# Tuning an antibody to an acyl carrier protein

A serine at the start of a helix is the landmark of this site: in acyl carrier proteins, it is the usual anchor for the arm that carries acyl chains. Our target is the acyl carrier protein of a Gemmatimonadales bacterium, and the binder is an antibody Fv.

Target: MGDESRISSRVRQLLAQVLDVPPDSIGPGFSADSTGGWTSLNHLMLVSQLESEFEVVFSNQEIGELTSFTAIIEALGRRLDAGT

Starting design: VH: DVQLQESGPSLVKPSQTLSLTCSVTGDSVSSGNWSWIRKFPGNRLEYMGYVLLRGRTDYNPSLKSRISITRDTSKNQYYLDLNSVTTEDTATYYCANVKGQYWGQGTLVTVSA VL: DIVLTQSPATLSVTPGNSVSLSCRASQSVRNNLHWYQQKSHESPRLLIKAASTLESGIPSRFSGSGSGTDFTLSINSVETEDFGMYFCQQERSLPPTFGGGTKLEIK

Predicted structure:
Amino acid sequence: MGDESRISSRVRQLLAQVLDVPPDSIGPGFSADSTGGWTSLNHLMLVSQLESEFEVVFSNQEIGELTSFTAIIEALGRRLDAGT
Amino acid sequence: DVQLQESGPSLVKPSQTLSLTCSVTGDSVSSGNWSWIRKFPGNRLEYMGYVLLRGRTDYNPSLKSRISITRDTSKNQYYLDLNSVTTEDTATYYCANVKGQYWGQGTLVTVSA
Amino acid sequence: DIVLTQSPATLSVTPGNSVSLSCRASQSVRNNLHWYQQKSHESPRLLIKAASTLESGIPSRFSGSGSGTDFTLSINSVETEDFGMYFCQQERSLPPTFGGGTKLEIK
Repeated sequence: MGDESRISSRVRQLLAQVLDVPPDSIGPGFSADSTGGWTSLNHLMLVSQLESEFEVVFSNQEIGELTSFTAIIEALGRRLDAGT
Repeated sequence: DVQLQESGPSLVKPSQTLSLTCSVTGDSVSSGNWSWIRKFPGNRLEYMGYVLLRGRTDYNPSLKSRISITRDTSKNQYYLDLNSVTTEDTATYYCANVKGQYWGQGTLVTVSA
Repeated sequence: DIVLTQSPATLSVTPGNSVSLSCRASQSVRNNLHWYQQKSHESPRLLIKAASTLESGIPSRFSGSGSGTDFTLSINSVETEDFGMYFCQQERSLPPTFGGGTKLEIK
């Protein structure tokens, strides 16, 4: 109940919305390789939504690395800890 | 009830810039992801490019030096500019959301001297 | 770019019969393939997303199958409103590309 971070919860919701999947299907192994709905266009849409939701700007290199639930959470965690 | 509608000239001369507007109702242009697609004579469809949340764009490499997609959130519109057109750019132009769920009615643009 | 080849180019059918339309990709697109219908003087309409998922509001006589490089759109018991063009589209790789279309016409 209180263990999931606000970052994790918001990322799960964004992934579910953009990829049109149930939030409950998104766990630590969820990745672009494990789901067919993570198309190239959906990836760019997801990155844009993450930037808007968390008020960050990812570099082109970072965009290529945001390909799993855990990778996204880790990248956001680093940015929000450093920039807030 | 998301609705899209294209507007702009139906005739453009070679070497000019083709400029089209897509008016969006039922959703905010700033909260969605929007694209331009064209259909050539002979039924060939081509994805031209898109504008995403916060204004991020990406373009078909075949058009990249000639295309610009922009938006105006205050007018709830997004735009296509295609520079240096030739007769090969004659097509029906559609605006659509990126997921392909909502399309405008299409506007035929003829490029002719 | 990924090339999508649709066959046949034209398919003539009597209403009530069933048909299958083929789309073949030049390289694997996994299940990132979508099907659109376009009737005369209308805009494209999304029918099937992700190879087999029916879009909301689309009649259940439409179905999609396949993965990788070979895909099929099936229409069970064609109705008169089904005549028109059908396009497949991939978005596994950028830029998204469309097939050349299959025209479904009345026999």

That serine is S40. A glycine-rich loop leads up to it, and the helix beyond displays hydrophobic L41, L44 and M45, then polar S48, Q49, E51 and S52. Binder residues are marked VH or VL and numbered sequentially along each chain; unmarked residues belong to the target.

Each candidate mutates the baseline, the best design so far, and is compared with it. All structures here are computed, so every binding effect is a prediction, not a measurement.

## 1. VH L53I

VH L53, in CDR-H2, rests against S48 and Q49. Would isoleucine be a step backward?

Prediction: yes, binding worsens.

The model finds no reliable pose, so there are no new contacts to read. Isoleucine branches closer to the backbone, which may be awkward in the loop as it stands. The starting design remains the baseline.

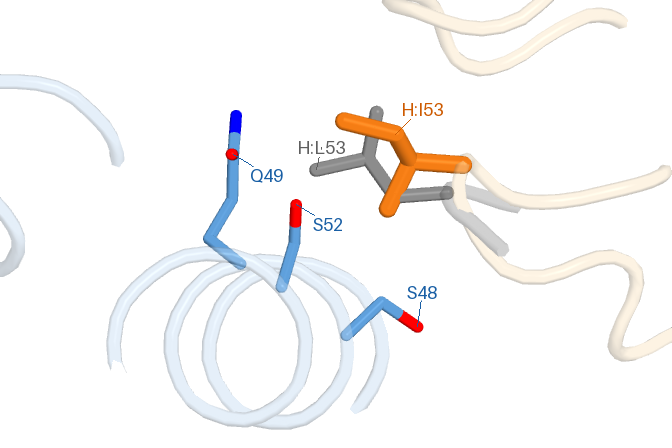
VH L53I near S48, Q49 and S52, with the old side chain gray, the new one orange and target residues blue. Here and below, any dashes link polar atoms that lie close in one sampled model; the text goes by what most predictions agree on, which may be fewer bonds.

## 2. VH Q101N

VH Q101, in CDR-H3, has no lasting contact with the target. Is binding diminished when it shortens to asparagine?

Prediction: yes, greatly diminished.

Again the pose is uncertain. Contacts cannot explain this loss, though the glutamine might support the loop's shape. The mutation is dropped.

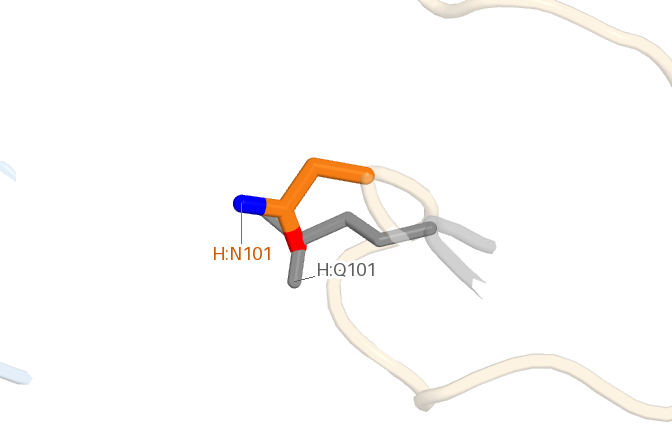
VH Q101N, with no target residue close enough to draw.

## 3. VH Y50F

VH Y50, in CDR-H2, lies against L41 and L44. Does removing its hydroxyl strengthen the hold?

Prediction: no, binding stays roughly where it was.

Phenylalanine touches the same leucines. Elsewhere, VH D58 reaches L44 and VL R92 bonds to the G36 backbone, while VL R30 loses its salt bridge to D33. Such trades may cancel out, and the baseline stays.

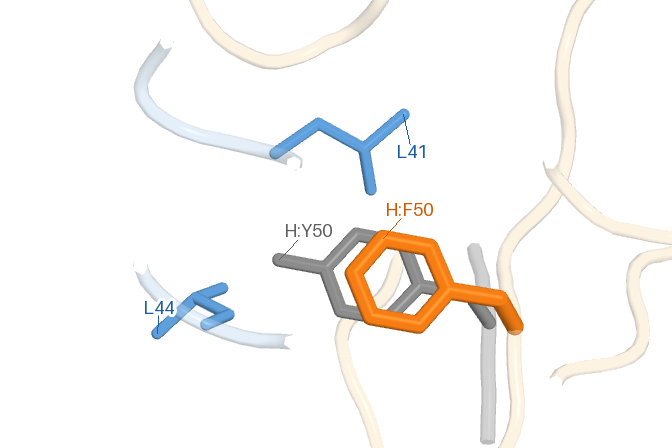
VH Y50F beside L41 and L44.

## 4. VH L53I and VH R54S

VH L53 touches S48 and Q49, and VH R54 lies along E51 and S52. What do isoleucine and serine together mean for target engagement?

Prediction: probably stronger engagement.

Both positions now hydrogen-bond to S48 through their backbones, and the serine side chain bonds to S48 and E51. VH R56 also reaches the F58 backbone. A small residue at VH 54 plausibly lets the loop settle against the helix. Since isoleucine alone fares worse, the serine seems to make the difference, although it is never tested with the original leucine. Both mutations enter the baseline.

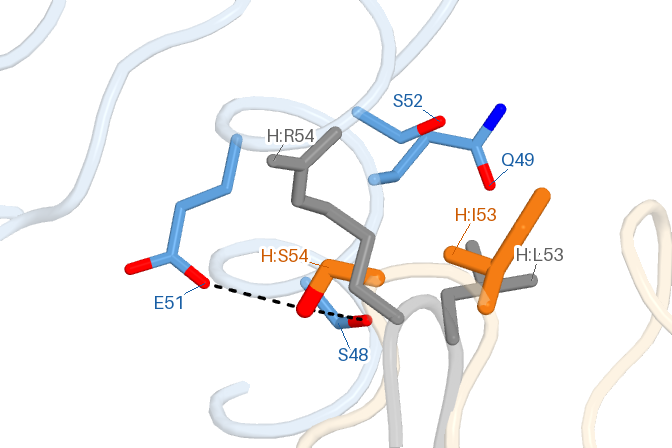
VH L53I and VH R54S with S48, Q49, E51 and S52.

## 5. VH R56I

VH R56, also in CDR-H2, forms a salt bridge with E51 and a hydrogen bond to the F58 backbone. Would isoleucine set the binder back?

Prediction: yes, binding gets worse.

Isoleucine leans on S48 but can make neither polar interaction. This spot appears to call for arginine's reach and positive charge, and the arginine stays.

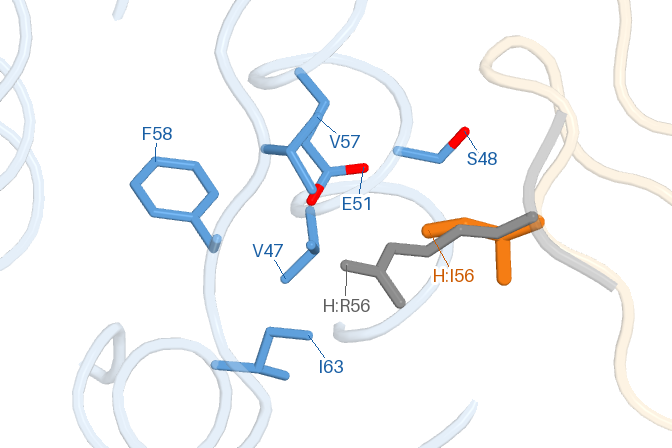
VH R56I among target residues including S48, E51 and F58.

## 6. VL R92M

VL R92, in CDR-L3, bonds to the G36 backbone and uses its own backbone to hold S40. Is binding diminished in the methionine variant?

Prediction: no, it is enhanced.

Methionine keeps the S40 bonds and settles against T39. Meanwhile VL R30, in CDR-L1, bonds to the backbones of T35 and G36. A slim, neutral side chain may cover T39 while leaving the loop open to that neighboring arginine. The mutation joins the baseline.

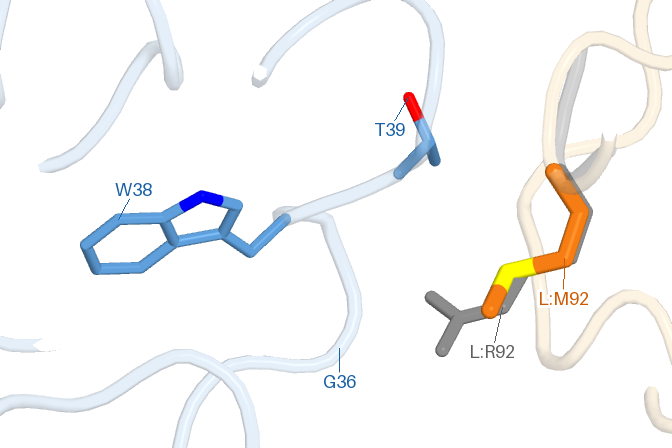
VL R92M beside G36, W38 and T39.

## 7. VL L94Y

VL L94, in CDR-L3, nestles against S40, L41 and L44. Does the larger tyrosine tighten the grip?

Prediction: no, binding gets much weaker.

Tyrosine keeps no stable contact with the target, and VH D58 loses touch with L44. The ring probably cannot fit where leucine does. The baseline is unchanged.

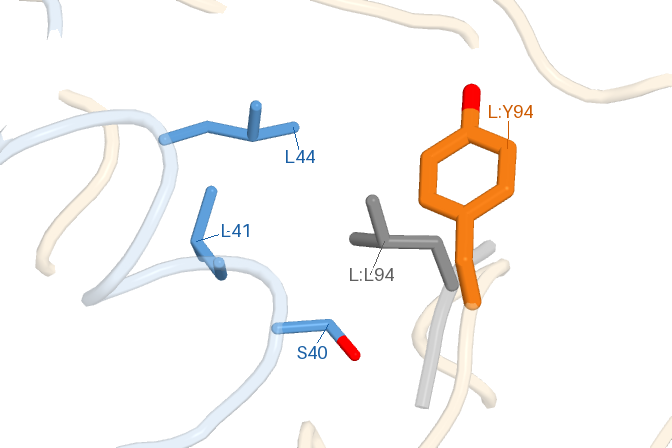
VL L94Y near S40, L41 and L44.

## 8. VL K49Q and VL L94V

Framework residue VL K49 only grazes D20, while VL L94 meets S40, L41 and L44. How does engagement respond to glutamine and valine in their places?

Prediction: probably much weaker engagement.

Glutamine makes no persistent contact, and valine keeps S40 and L41 but falls short of L44. Together with the tyrosine result, this suggests leucine is a close fit, though losing the lysine's charge near D20 could also matter. Neither mutation is kept.

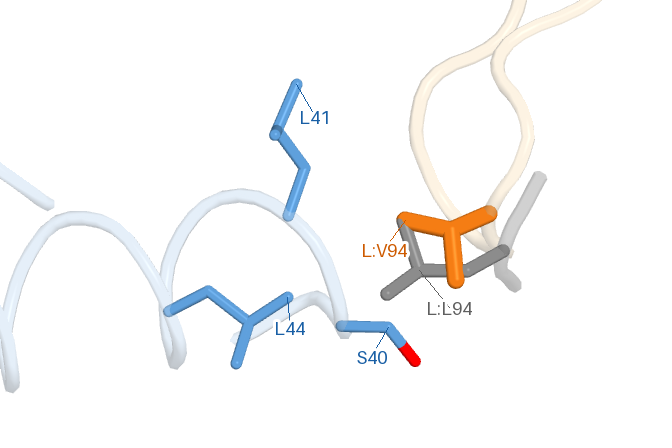
VL L94V with S40, L41 and L44.

## 9. VH I53N and VH D58M

VH I53 sits against S48 and Q49, with a backbone bond to S48, and VH D58 touches L44. Would asparagine and methionine be a step backward?

Prediction: yes, a large one.

No trustworthy pose emerges, so contacts offer no explanation and neither mutation can be singled out. Both are discarded.

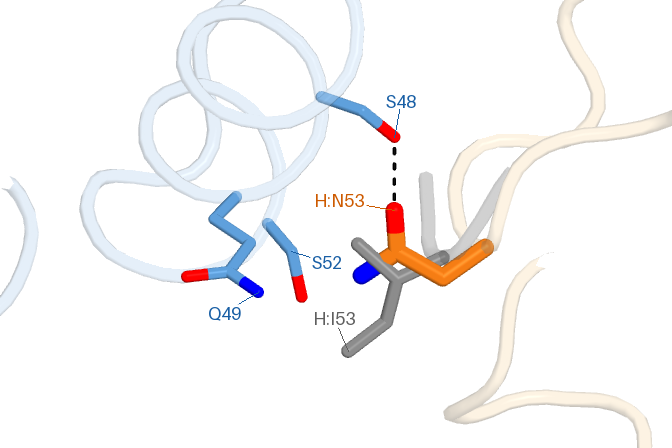
VH I53N near S48, Q49 and S52.

## 10. VL M92Y

VL M92 covers T39, and its backbone holds S40. Does tyrosine diminish binding?

Prediction: yes, severely.

Tyrosine preserves those contacts, but VL R30 lets go of G36 and VL E91 loses its backbone bond to T39. The stiff ring may disturb its neighbors in a way flexible methionine does not. Methionine stays.

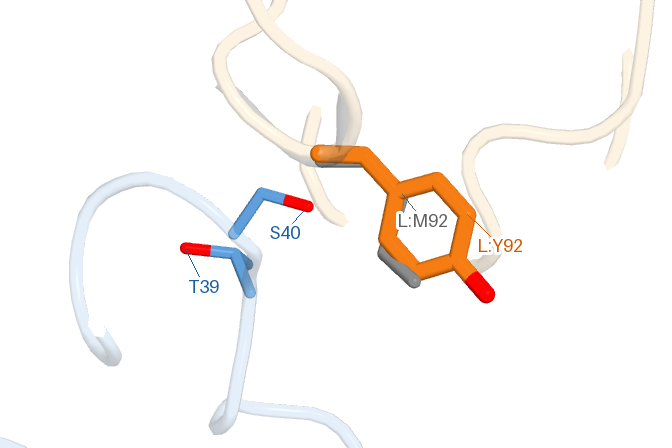
VL M92Y beside T39 and S40.

## 11. VH S54M and VL N32I

VH S54 hydrogen-bonds to S48 and E51. VL N32, in CDR-L1, bonds to the G36 backbone and touches T39. Do methionine and isoleucine strengthen the hold?

Prediction: no, binding weakens sharply.

Methionine lies across S48, E51 and S52, and isoleucine still touches T39, but the hydrogen bonds at both positions vanish. So does the bond from VH I53 to S48. Hydrophobic contact seems a poor substitute here, though the blame cannot be divided. The baseline stands.

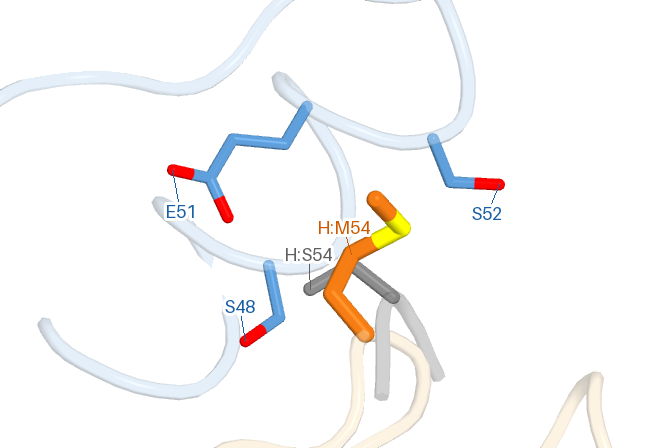
VH S54M with S48, E51 and S52.

## 12. VH K99Q and VL E91W

VH K99, in CDR-H3, bonds to N42 and rests on M45. VL E91, in CDR-L3, touches T39 and L41, with a backbone bond to T39. What follows for engagement with glutamine and tryptophan there?

Prediction: probably far weaker engagement.

Glutamine keeps M45 but loses N42, while tryptophan gives up T39 and meets L41 and L44. The whole pose shifts, separating VH Y50 from L41 and VH L52 from M45. Tryptophan's bulk is a plausible cause, but it is not tested alone. Neither mutation carries forward.

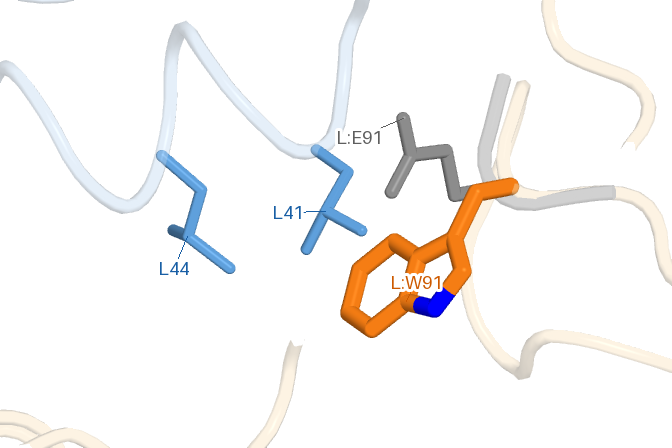
VL E91W near L41 and L44, with the old binder laid onto the new pose.

## 13. VL S93L

VL S93, in CDR-L3, just brushes S40. Would leucine be a step backward?

Prediction: no, more like standing still.

Leucine makes equally slight contact, so the position probably contributes little to the interface. The baseline keeps serine.

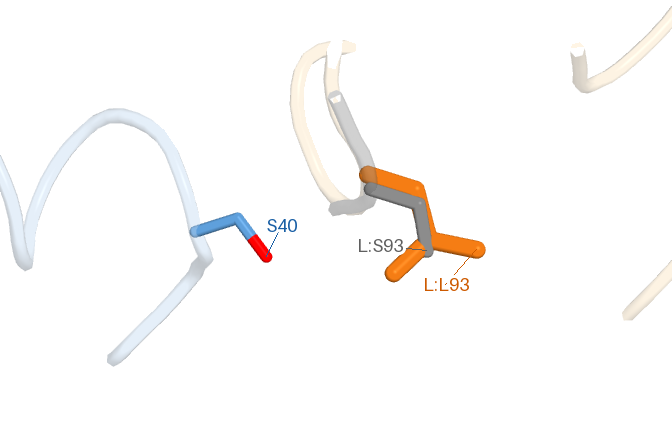
VL S93L near S40.

## 14. VH L52Y

VH L52, in CDR-H2, fits against L44, M45 and S48. Is binding diminished in the tyrosine variant?

Prediction: yes, it is diminished.

Tyrosine retains these partners and adds L41, so the contacts alone do not explain the decline. Its bulk or its hydroxyl may suit this hydrophobic patch poorly. Leucine stays.

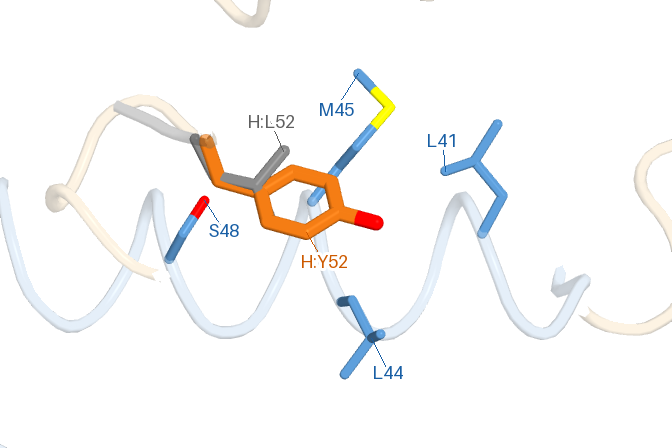
VH L52Y with L41, L44, M45 and S48.

## 15. VH Y50F

In the current baseline, VH Y50 touches only L41. Does phenylalanine strengthen the hold in this setting?

Prediction: yes, it strengthens binding.

The ring now meets L44 as well as L41. In candidate 3, tyrosine already reached L44, which may be why the same mutation gained nothing there. Its value appears to depend on the surrounding design, and this time it enters the baseline.

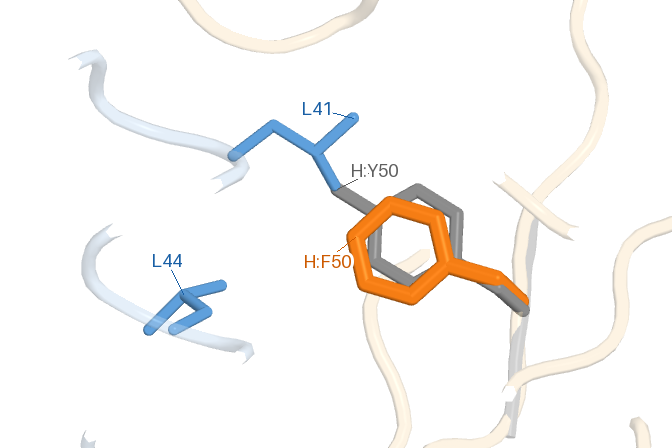
VH Y50F next to L41 and L44.

## 16. VH N33H and VL E55V

VH N33, in CDR-H1, skims M45, and VL E55, in CDR-L2, has no consistent target contact. What do histidine and valine do to engagement?

Prediction: probably little or no change.

Histidine presses against M45 and Q49 and hydrogen-bonds to Q49, while valine remains out of contact. However, VH I53 and VH S54 lose their bonds to S48, perhaps offsetting the gain. Neither mutation is adopted.

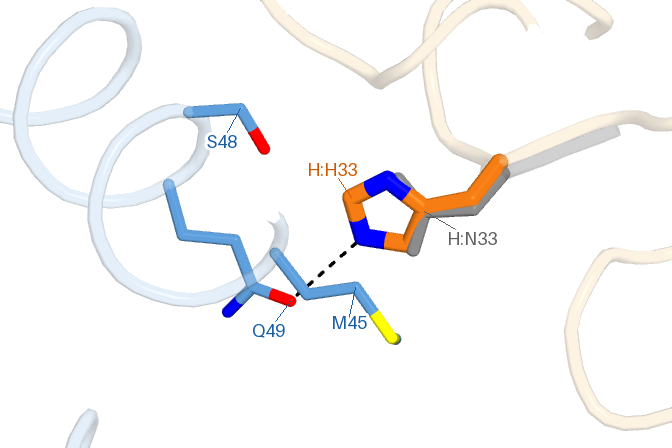
VH N33H with M45, S48 and Q49.

## 17. VH S54R

VH S54 hydrogen-bonds to S48 and E51. Would restoring the original arginine be a step backward?

Prediction: yes, binding worsens.

Arginine stretches along E51 and S52 and bonds to the E51 backbone. But the hydrogen bonds from VH 53 and VH 54 to S48 disappear, as does the one from VH R56 to F58. As with methionine, a long side chain seems to hold the loop away from the helix. Serine stays.

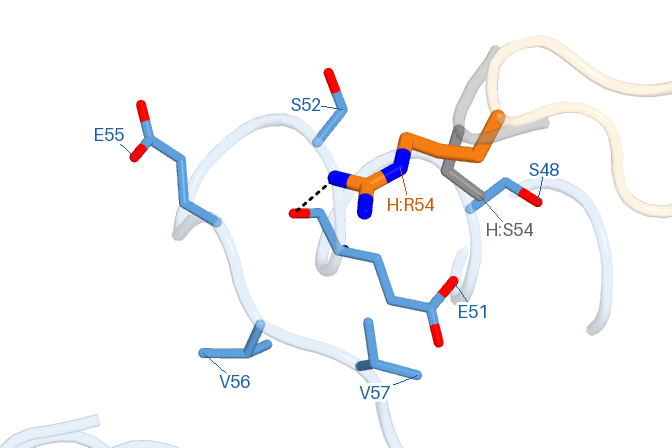
VH S54R among target residues including S48, E51 and S52.

## What this target wants

The best design is candidate 15, carrying VH Y50F, VH L53I, VH R54S and VL R92M. It is predicted to bind far better than the starting design, with a confidently modeled interface.

Final design: VH: DVQLQESGPSLVKPSQTLSLTCSVTGDSVSSGNWSWIRKFPGNRLEYMGFVLISGRTDYNPSLKSRISITRDTSKNQYYLDLNSVTTEDTATYYCANVKGQYWGQGTLVTVSA VL: DIVLTQSPATLSVTPGNSVSLSCRASQSVRNNLHWYQQKSHESPRLLIKAASTLESGIPSRFSGSGSGTDFTLSINSVETEDFGMYFCQQEMSLPPTFGGGTKLEIK

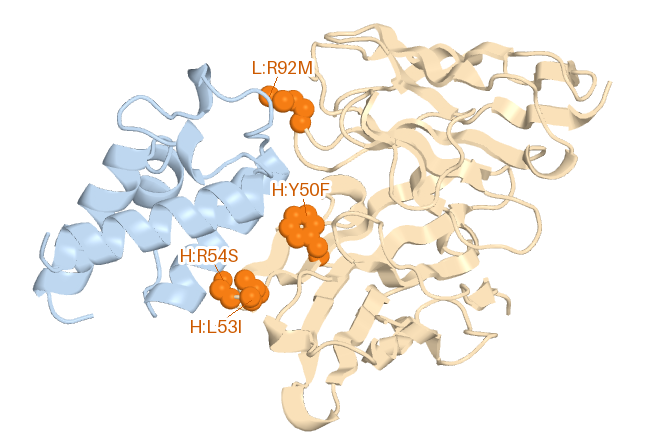
The final complex, with the target pale blue, the binder pale orange and side chains that differ from the start as orange spheres.

Around L41, L44 and M45, the predictions favor closely fitted hydrophobic side chains: phenylalanine at VH 50 and leucine at VH 52 and VL 94. VH V98 and VH K99 complete this patch, with the lysine also bonding to N42.

Around S48 and E51, they favor hydrogen bonds and complementary charge. That means a small serine at VH 54 beside isoleucine at VH 53, and arginine at VH 56 to reach E51 and the F58 backbone.

At S40 and the loop before it, they favor a flexible, neutral methionine at VL 92, covering T39 while its backbone holds S40. Polar VL R30 and VL N32 supply bonds to the G36 backbone.

The predictions argue against tyrosine at VH 52, VL 92 or VL 94, long side chains at VH 54, and trading hydrogen bonds or the E51 salt bridge for hydrophobic contact. They also favor leaving VH Q101 alone, even though it makes no lasting contact with the target.